# Editing a minibinder against a sigma factor

One leucine on the target, an RNA polymerase sigma factor from Planctomycetota, sits ringed by a tyrosine, a phenylalanine and a leucine from our 84-residue minibinder. Nothing here is measured in a lab: structures and outcomes alike are computed.

Target: MMDDEALVHASRKGDRIAFDTLVGRYARAVLARQFAWTKDGSVAEDLAQETFLRAWQGLSRLKDPKAFGSWLLSISGFVGQEWLRRKQSEQRVRATLAPPPGPPRKDEGPDLPLARAVAELPPEVQHLLALRHDLGLTCEEIAKELGRPLGSVTKTLSRAYEQLRNRLEPT

Starting binder: SSPGYTPAEARRIVIMIAQILFDLQQQAVRDARGKSPEERRRILLRGQRDALAELRRLARANRLSRRDFRKVLKYLNFLFAIFL

Structure prediction before any mutation:
Amino acid sequence: MMDDEALVHASRKGDRIAFDTLVGRYARAVLARQFAWTKDGSVAEDLAQETFLRAWQGLSRLKDPKAFGSWLLSISGFVGQEWLRRKQSEQRVRATLAPPPGPPRKDEGPDLPLARAVAELPPEVQHLLALRHDLGLTCEEIAKELGRPLGSVTKTLSRAYEQLRNRLEPT
Amino acid sequence: SSPGYTPAEARRIVIMIAQILFDLQQQAVRDARGKSPEERRRILLRGQRDALAELRRLARANRLSRRDFRKVLKYLNFLFAIFL
């Protein structure tokens, strides 16, 4: 099994399989970071693809091949911030062209009781739930991605499930 | 594949299916009330199997895209993790 340095060197020589291996190693981490920005799994997937495209196109500019992981995550950050700025600009334009006042439309994901219950949890907990259930990461993978103890992740999720059960209990 | 759906129409179909599956899960939870832990687990697992079958039926009937099918499936599995 080749380390990242060796895969970067091979990728620079045009080895697409080597780069696909790097993508496979980092795809979940990039996706998790993009989800944190967007709160939308499908948009996060699009931005993850953009991140890897930019990494491939800019691979020759990486000065230290051993730093591929951190360099990739910095690209992910720029992609996420670029999307956020574009979305904020769209919201300002939409607000100036807004139709006459109507009922509040803040939450388009709407009358799904699970979505409402999740939205009432602390943002950190919502993020962990999204990593677990939208992105399919195991608790071990979440702990590794976030640099947190496995026990902390499992405890937080267990408490979240209890809170969600209580709020969703049928009448 | 549903090239005829606007994004808004597809979203409404996904929400409709998710609401139907939520209601099925809630009925399974009600059926499990007052049961032993073993019987509760059996009822909830049967409920999930039935909800998966219903998801497949509704997705076919509404010609749901593979992407939207995956969204609803993730939602259903989340409900399963909460209650089982």

That target residue is Leu114, and the binder's third helix covers it and the nonpolar patch around it. The binder's first helix runs past target Pro110, Leu112 and Pro113 toward Leu168 and Pro170. Each design below is made from, and compared with, the best so far, which we call the reference.

1. Are F22V and F83A together deleterious to binding of the target? Prediction: yes, severely. Binder Phe22, on the first helix, rests against target Pro113 and Leu168, while binder Phe83, on the third, meets Arg165 and Leu168. With both rings gone, no reliable pose emerges. Uncovering Leu168 is a plausible cause, but neither edit can be singled out.

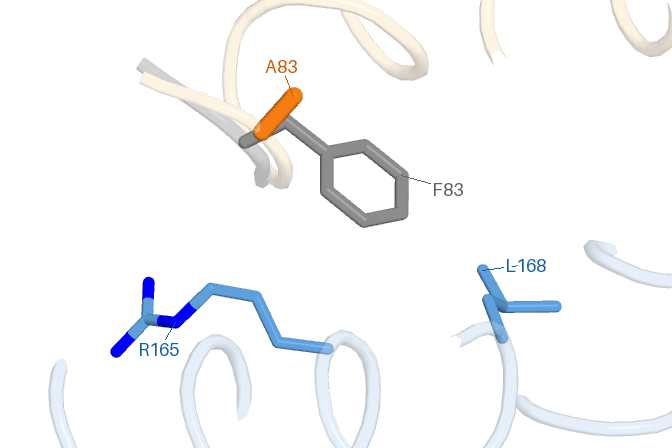
F83A laid onto the earlier pose near Arg165 and Leu168, with the old side chain gray, the new one orange and target residues blue. These views use one predicted model apiece and draw its polar contacts as dashes; the text follows the consensus of the predictions, so the two can differ.

2. Would F78L be a step backward for this binder? Prediction: no, more like standing still. Binder Phe78 reaches from the third helix to target Leu114, Val118, Leu129, His133 and Leu164. Leucine keeps only Leu114 and His133, while binder Phe83 picks up target Glu169. A smaller nonpolar side chain apparently suffices here, but the reference stays.

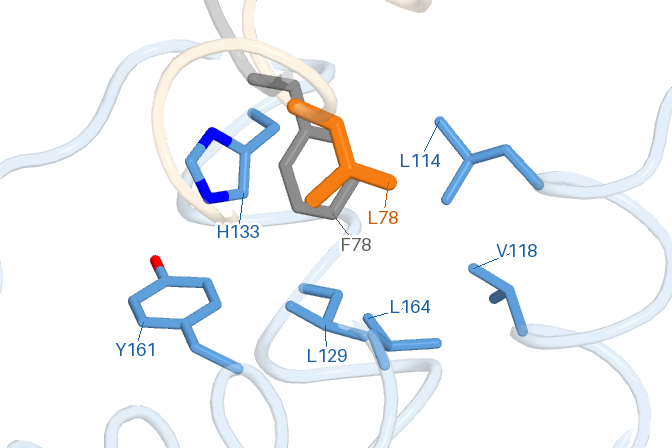
F78L among target Leu114, Val118, Leu129, His133, Tyr161 and Leu164.

3. Quick sanity check on Q26Y with K74G: gain, loss, or wash? Prediction: a large loss. Binder Gln26, on the first helix, hydrogen-bonds to the backbone of target Leu168, and binder Lys74, on the third, to that of Asp134. The variant cannot be placed with confidence. Both polar anchors are replaced, and glycine may also loosen the helix.

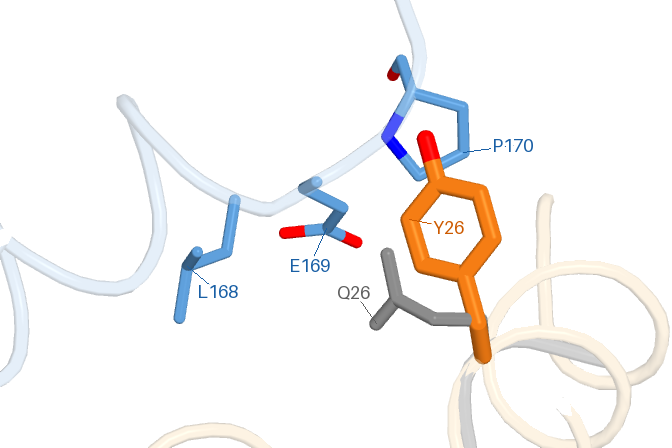
Q26Y beside target Leu168, Glu169 and Pro170.

4. Is F78I deleterious to binding? Prediction: yes, deleterious. Of the ring's target partners, isoleucine retains Leu114 and His133, just as leucine does, but binder Lys74 also loses its hydrogen bond to target Asp134. Branching next to the backbone may fit this helical position less well.

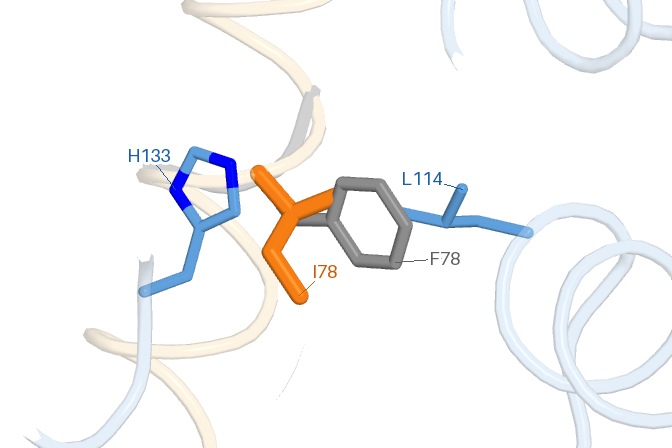
F78I with target Leu114 and His133, the old binder laid onto the new pose.

5. Would I20V be a step backward? Prediction: no, a step forward. Neither side chain at this first-helix position touches the target steadily. Binder Arg33 gains a salt bridge to target Glu169, though the contacts do not show how the edit would cause that. I20V joins the reference.

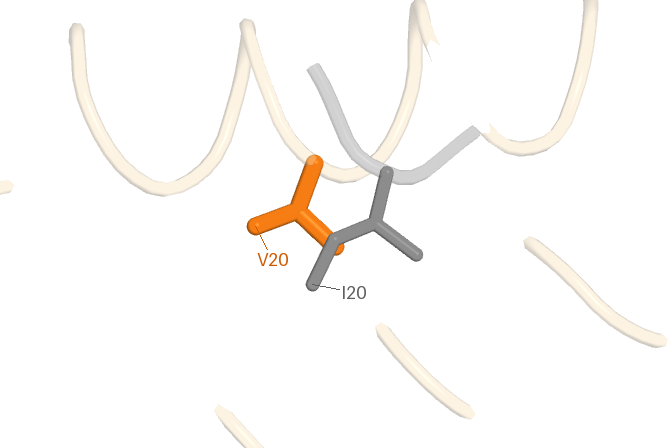
I20V, with no target residue near enough to draw.

6. Is F83W a gain, a loss, or a wash? Prediction: a large loss. Tryptophan keeps the phenylalanine's contacts with target Arg165 and Leu168 but drops Glu169, and binder Arg67 loses a hydrogen bond to target Ser42. These modest changes hardly explain so large a fall.

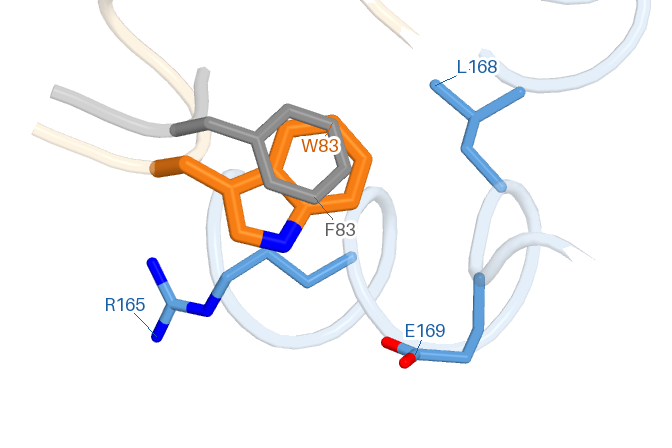
F83W beside target Arg165, Leu168 and Glu169.

7. Are R11K and F78R deleterious to binding? Prediction: yes, deleterious. The pose changes, with binder Arg78 leaving the nonpolar patch for a salt bridge to target Asp134. On the first helix, where Arg11 has no steady contact in the reference, Lys11 touches target Leu137 and pairs with Glu141. A charge probably suits the patch poorly, although the edits are not separated.

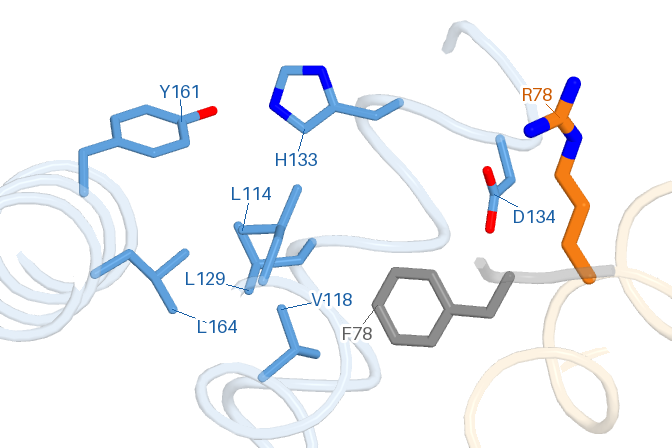
F78R with target residues including Leu114, His133 and Asp134.

8. Would D23A with R40Q set this binder back? Prediction: no, it is a step forward. These positions, on the first and second helices, have no steady target contact before or after. Binder Ala81 now meets target Tyr161 and binder Ile82 meets Leu114, while the Arg33 salt bridge goes. The benefit may be indirect, since alanine favors helices more than aspartate does, but either edit could be responsible. Both join the reference.

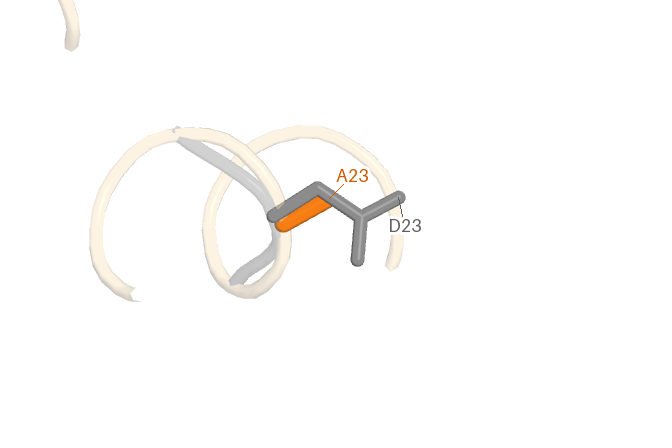
D23A, with no target residue within drawing range.

9. Quick check on I82Y: gain, loss, or wash? Prediction: a large loss. Near the end of the third helix, binder Ile82 nestles against target Leu114, Leu164 and Arg165, and its backbone hydrogen-bonds to Arg165. Tyrosine yields no trustworthy pose, suggesting that its long ring does not fit.

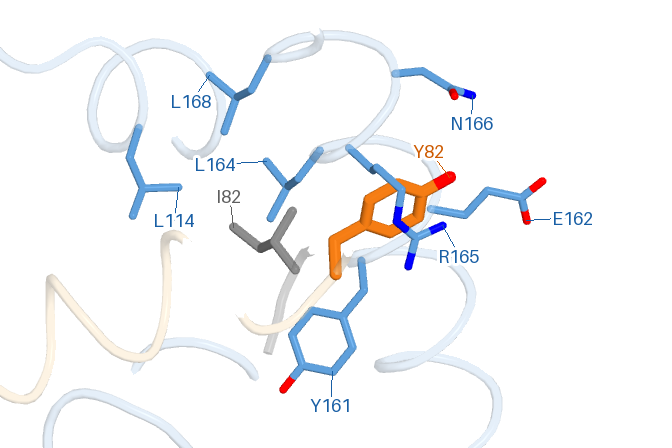
I82Y laid onto the earlier pose, with target residues including Leu114, Leu164 and Arg165.

10. Is Y75V deleterious to binding? Prediction: yes, deleterious. Binder Tyr75, on the third helix, covers target Leu112 and Leu114, whereas valine only grazes Leu114 and seems too short. Elsewhere in the binder, Gln19 replaces Ala18 against Leu112, Ile82 loses Leu114, and Lys74 loses its salt bridge to target Glu45.

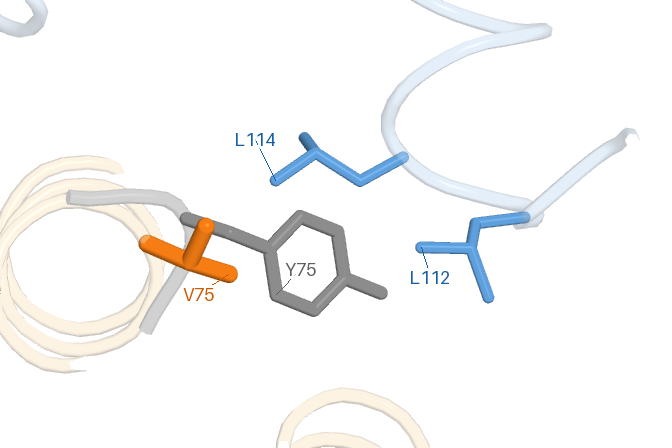
Y75V next to target Leu112 and Leu114.

11. Would F83W be a step backward for the current reference? Prediction: no, a step forward. Either ring lies against target Arg165 and Leu168. Binder Arg33 regains its salt bridge to Glu169, while Ala81 and Ile82 let go of target Tyr161 and Leu114, respectively. This binder differs from design 6 only by D23A and R40Q, so context seems to matter, though the contacts leave the reversal unexplained. F83W joins the reference.

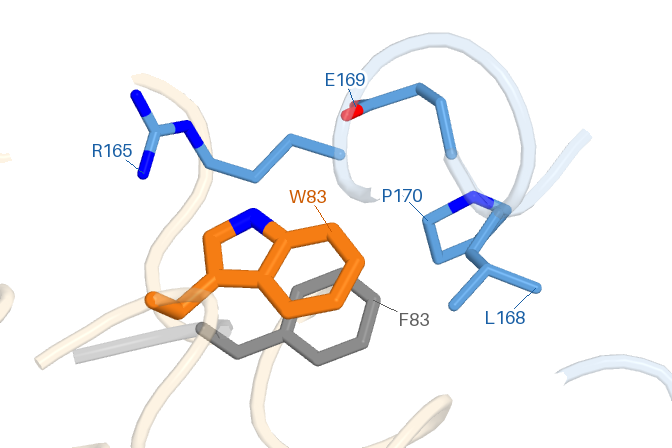
F83W with target Arg165, Leu168, Glu169 and Pro170.

12. What about F22Y: gain, loss, or wash? Prediction: a wash. The binder's ring stays on target Pro113 but loses Leu168. The added hydroxyl appears tolerable without finding a partner on the target, and the reference keeps phenylalanine.

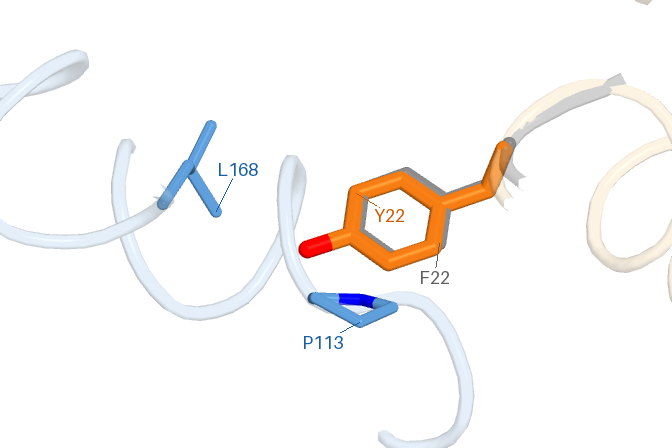
F22Y beside target Pro113 and Leu168.

13. Are K71R and F78L together deleterious to binding? Prediction: yes, severely. Binder position 71, on the third helix, only brushes target Ser42 either way. Leu78 again gives up target Val118, Leu129 and Leu164, and new contacts elsewhere do not compensate. Since F78L alone is neutral in design 2, the cause could be K71R, the combination, or the edits adopted since.

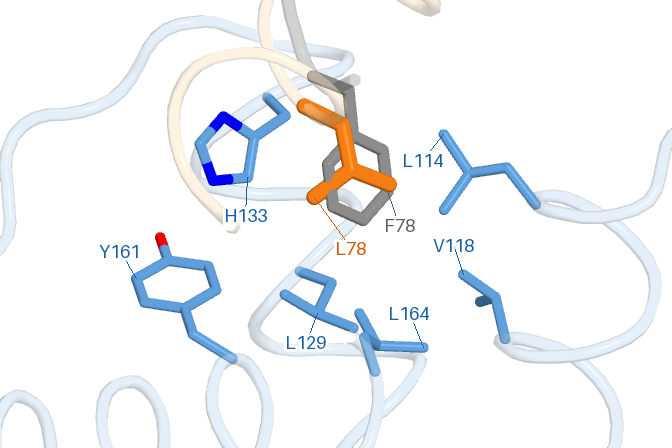
F78L with target residues including Val118, Leu129 and Leu164.

14. Would Y75F with F78I be a step backward? Prediction: yes, binding worsens sharply. Both binder positions touch target Leu114 in the reference, and the variant has no dependable pose. F78I already hurts in design 4. Removing the Tyr75 hydroxyl may add to that, but its share is unknown.

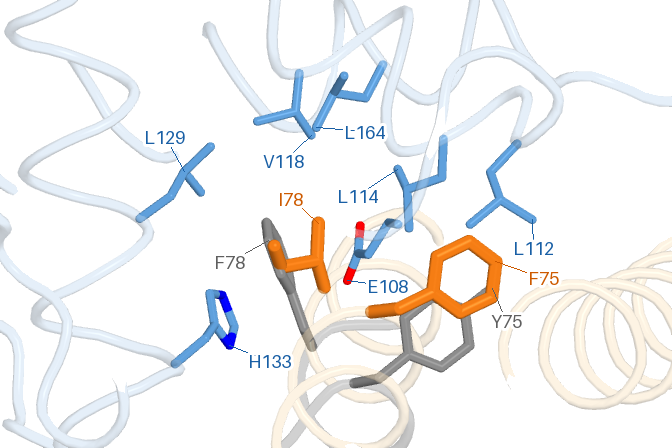
Y75F and F78I with target residues including Leu112, Leu114 and His133.

15. Quick sanity check on Q26T: gain, loss, or wash? Prediction: a large loss. Threonine still touches target Pro170 but lacks glutamine's hydrogen bond to the Leu168 backbone, probably because it cannot reach. Gains elsewhere, including a hydrogen bond from binder Gln19 to the backbone of target Asp111, do not make up the difference.

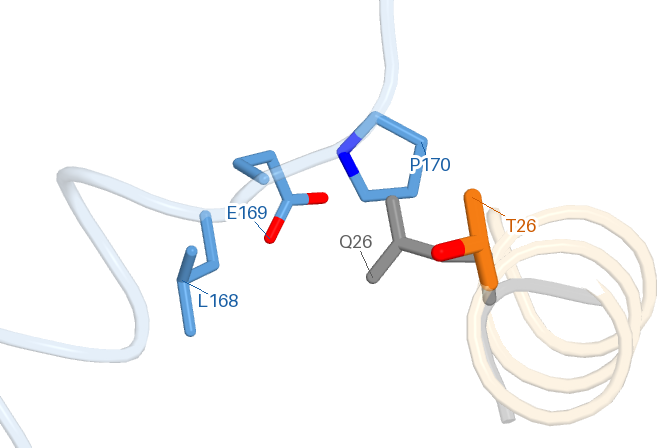
Q26T near target Leu168, Glu169 and Pro170.

16. Is I82T deleterious to binding? Prediction: yes, severely. Binder Ile82 lies against target Leu164 and Arg165, and with threonine the binder's placement becomes uncertain. Threonine is similarly branched but smaller and polar. Taken with I82Y, this suggests that the spot needs both the size and the greasiness of isoleucine.

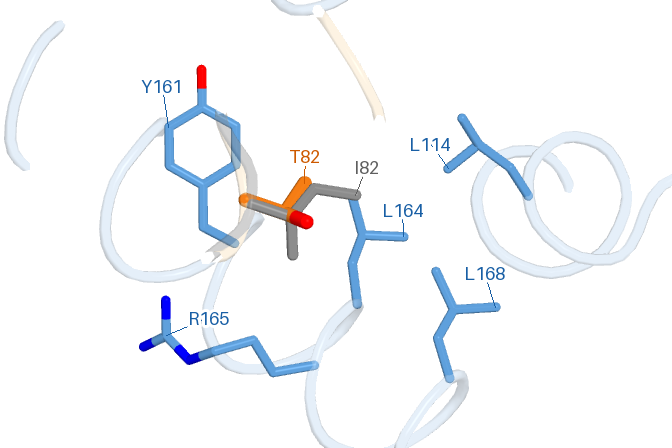
I82T laid onto the earlier pose, among target Leu114, Tyr161, Leu164, Arg165 and Leu168.

17. Would F78T be a step backward? Prediction: yes, binding worsens greatly. Threonine keeps target Leu114 and His133 and loses the ring's other partners, while binder Ile82 gains target Tyr161. Leucine and isoleucine at position 78 keep the same partners, so threonine's polarity and smaller size may be the extra cost.

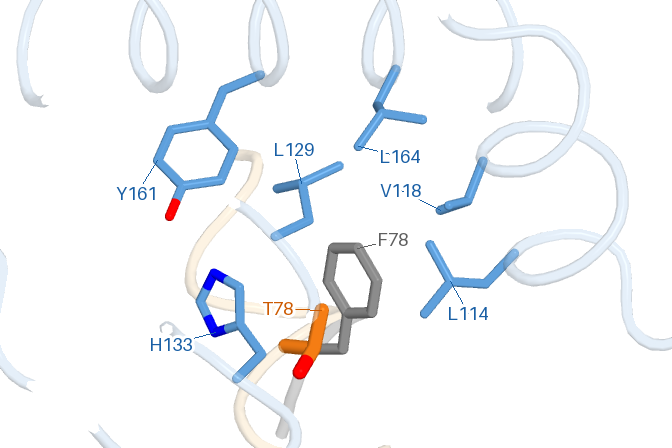
F78T among target Leu114, Val118, Leu129, His133, Tyr161 and Leu164.

18. Is K74E a gain, a loss, or a wash? Prediction: a large loss. Binder Lys74 forms a salt bridge with target Glu45 and a hydrogen bond to the Asp134 backbone. Glutamate forfeits both and puts a negative charge near Asp134, making repulsion a likely cause. Binder Arg67 also loses its salt bridge to target Asp46.

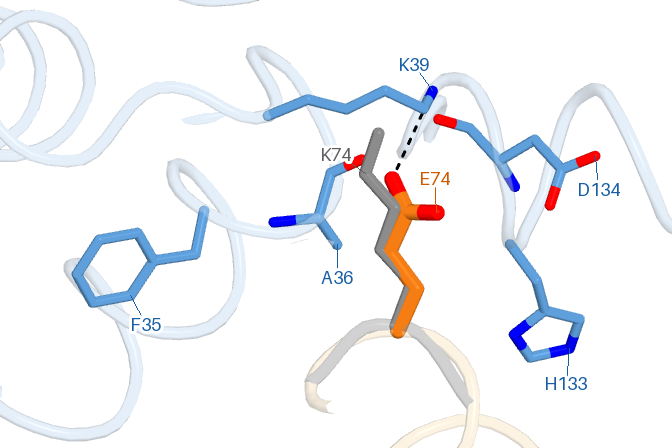
K74E with target residues including Lys39, His133 and Asp134, the old binder laid onto the new pose.

The best binder overall is design 11, which carries I20V, D23A, R40Q and F83W. It is predicted to be far better than the start, with a confidently modelled interface.

Final binder: SSPGYTPAEARRIVIMIAQVLFALQQQAVRDARGKSPEEQRRILLRGQRDALAELRRLARANRLSRRDFRKVLKYLNFLFAIWL

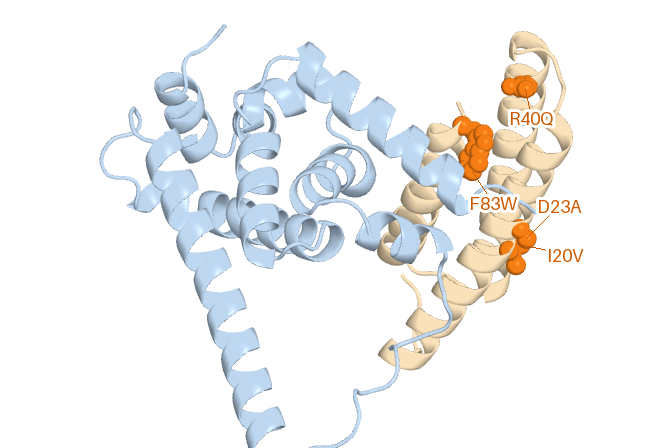
The final complex, with the target pale blue, the binder pale orange and side chains that differ from the start as orange spheres.

So what does this target want? The predictions favor a nonpolar face on the binder's third helix. Phe78 spans the patch around target Leu114, Tyr75 reaches that leucine better than valine does, and Ile82 fits against target Leu164 and Arg165. Leucine is tolerated at 78 in the starting binder, but avoid isoleucine, threonine and probably arginine there, and tyrosine or threonine at 82.

Around that face, the predictions favor binder Gln26, long enough to hydrogen-bond to the target backbone, and a positive Lys74 facing target Glu45 and Asp134. Avoid shortening the first or reversing the charge of the second. Aromatic rings suit binder positions 22 and 83, near target Leu168, with tryptophan at 83 favored only once D23A and R40Q are present. That pair and I20V show that edits with no steady target contact can also improve predicted binding.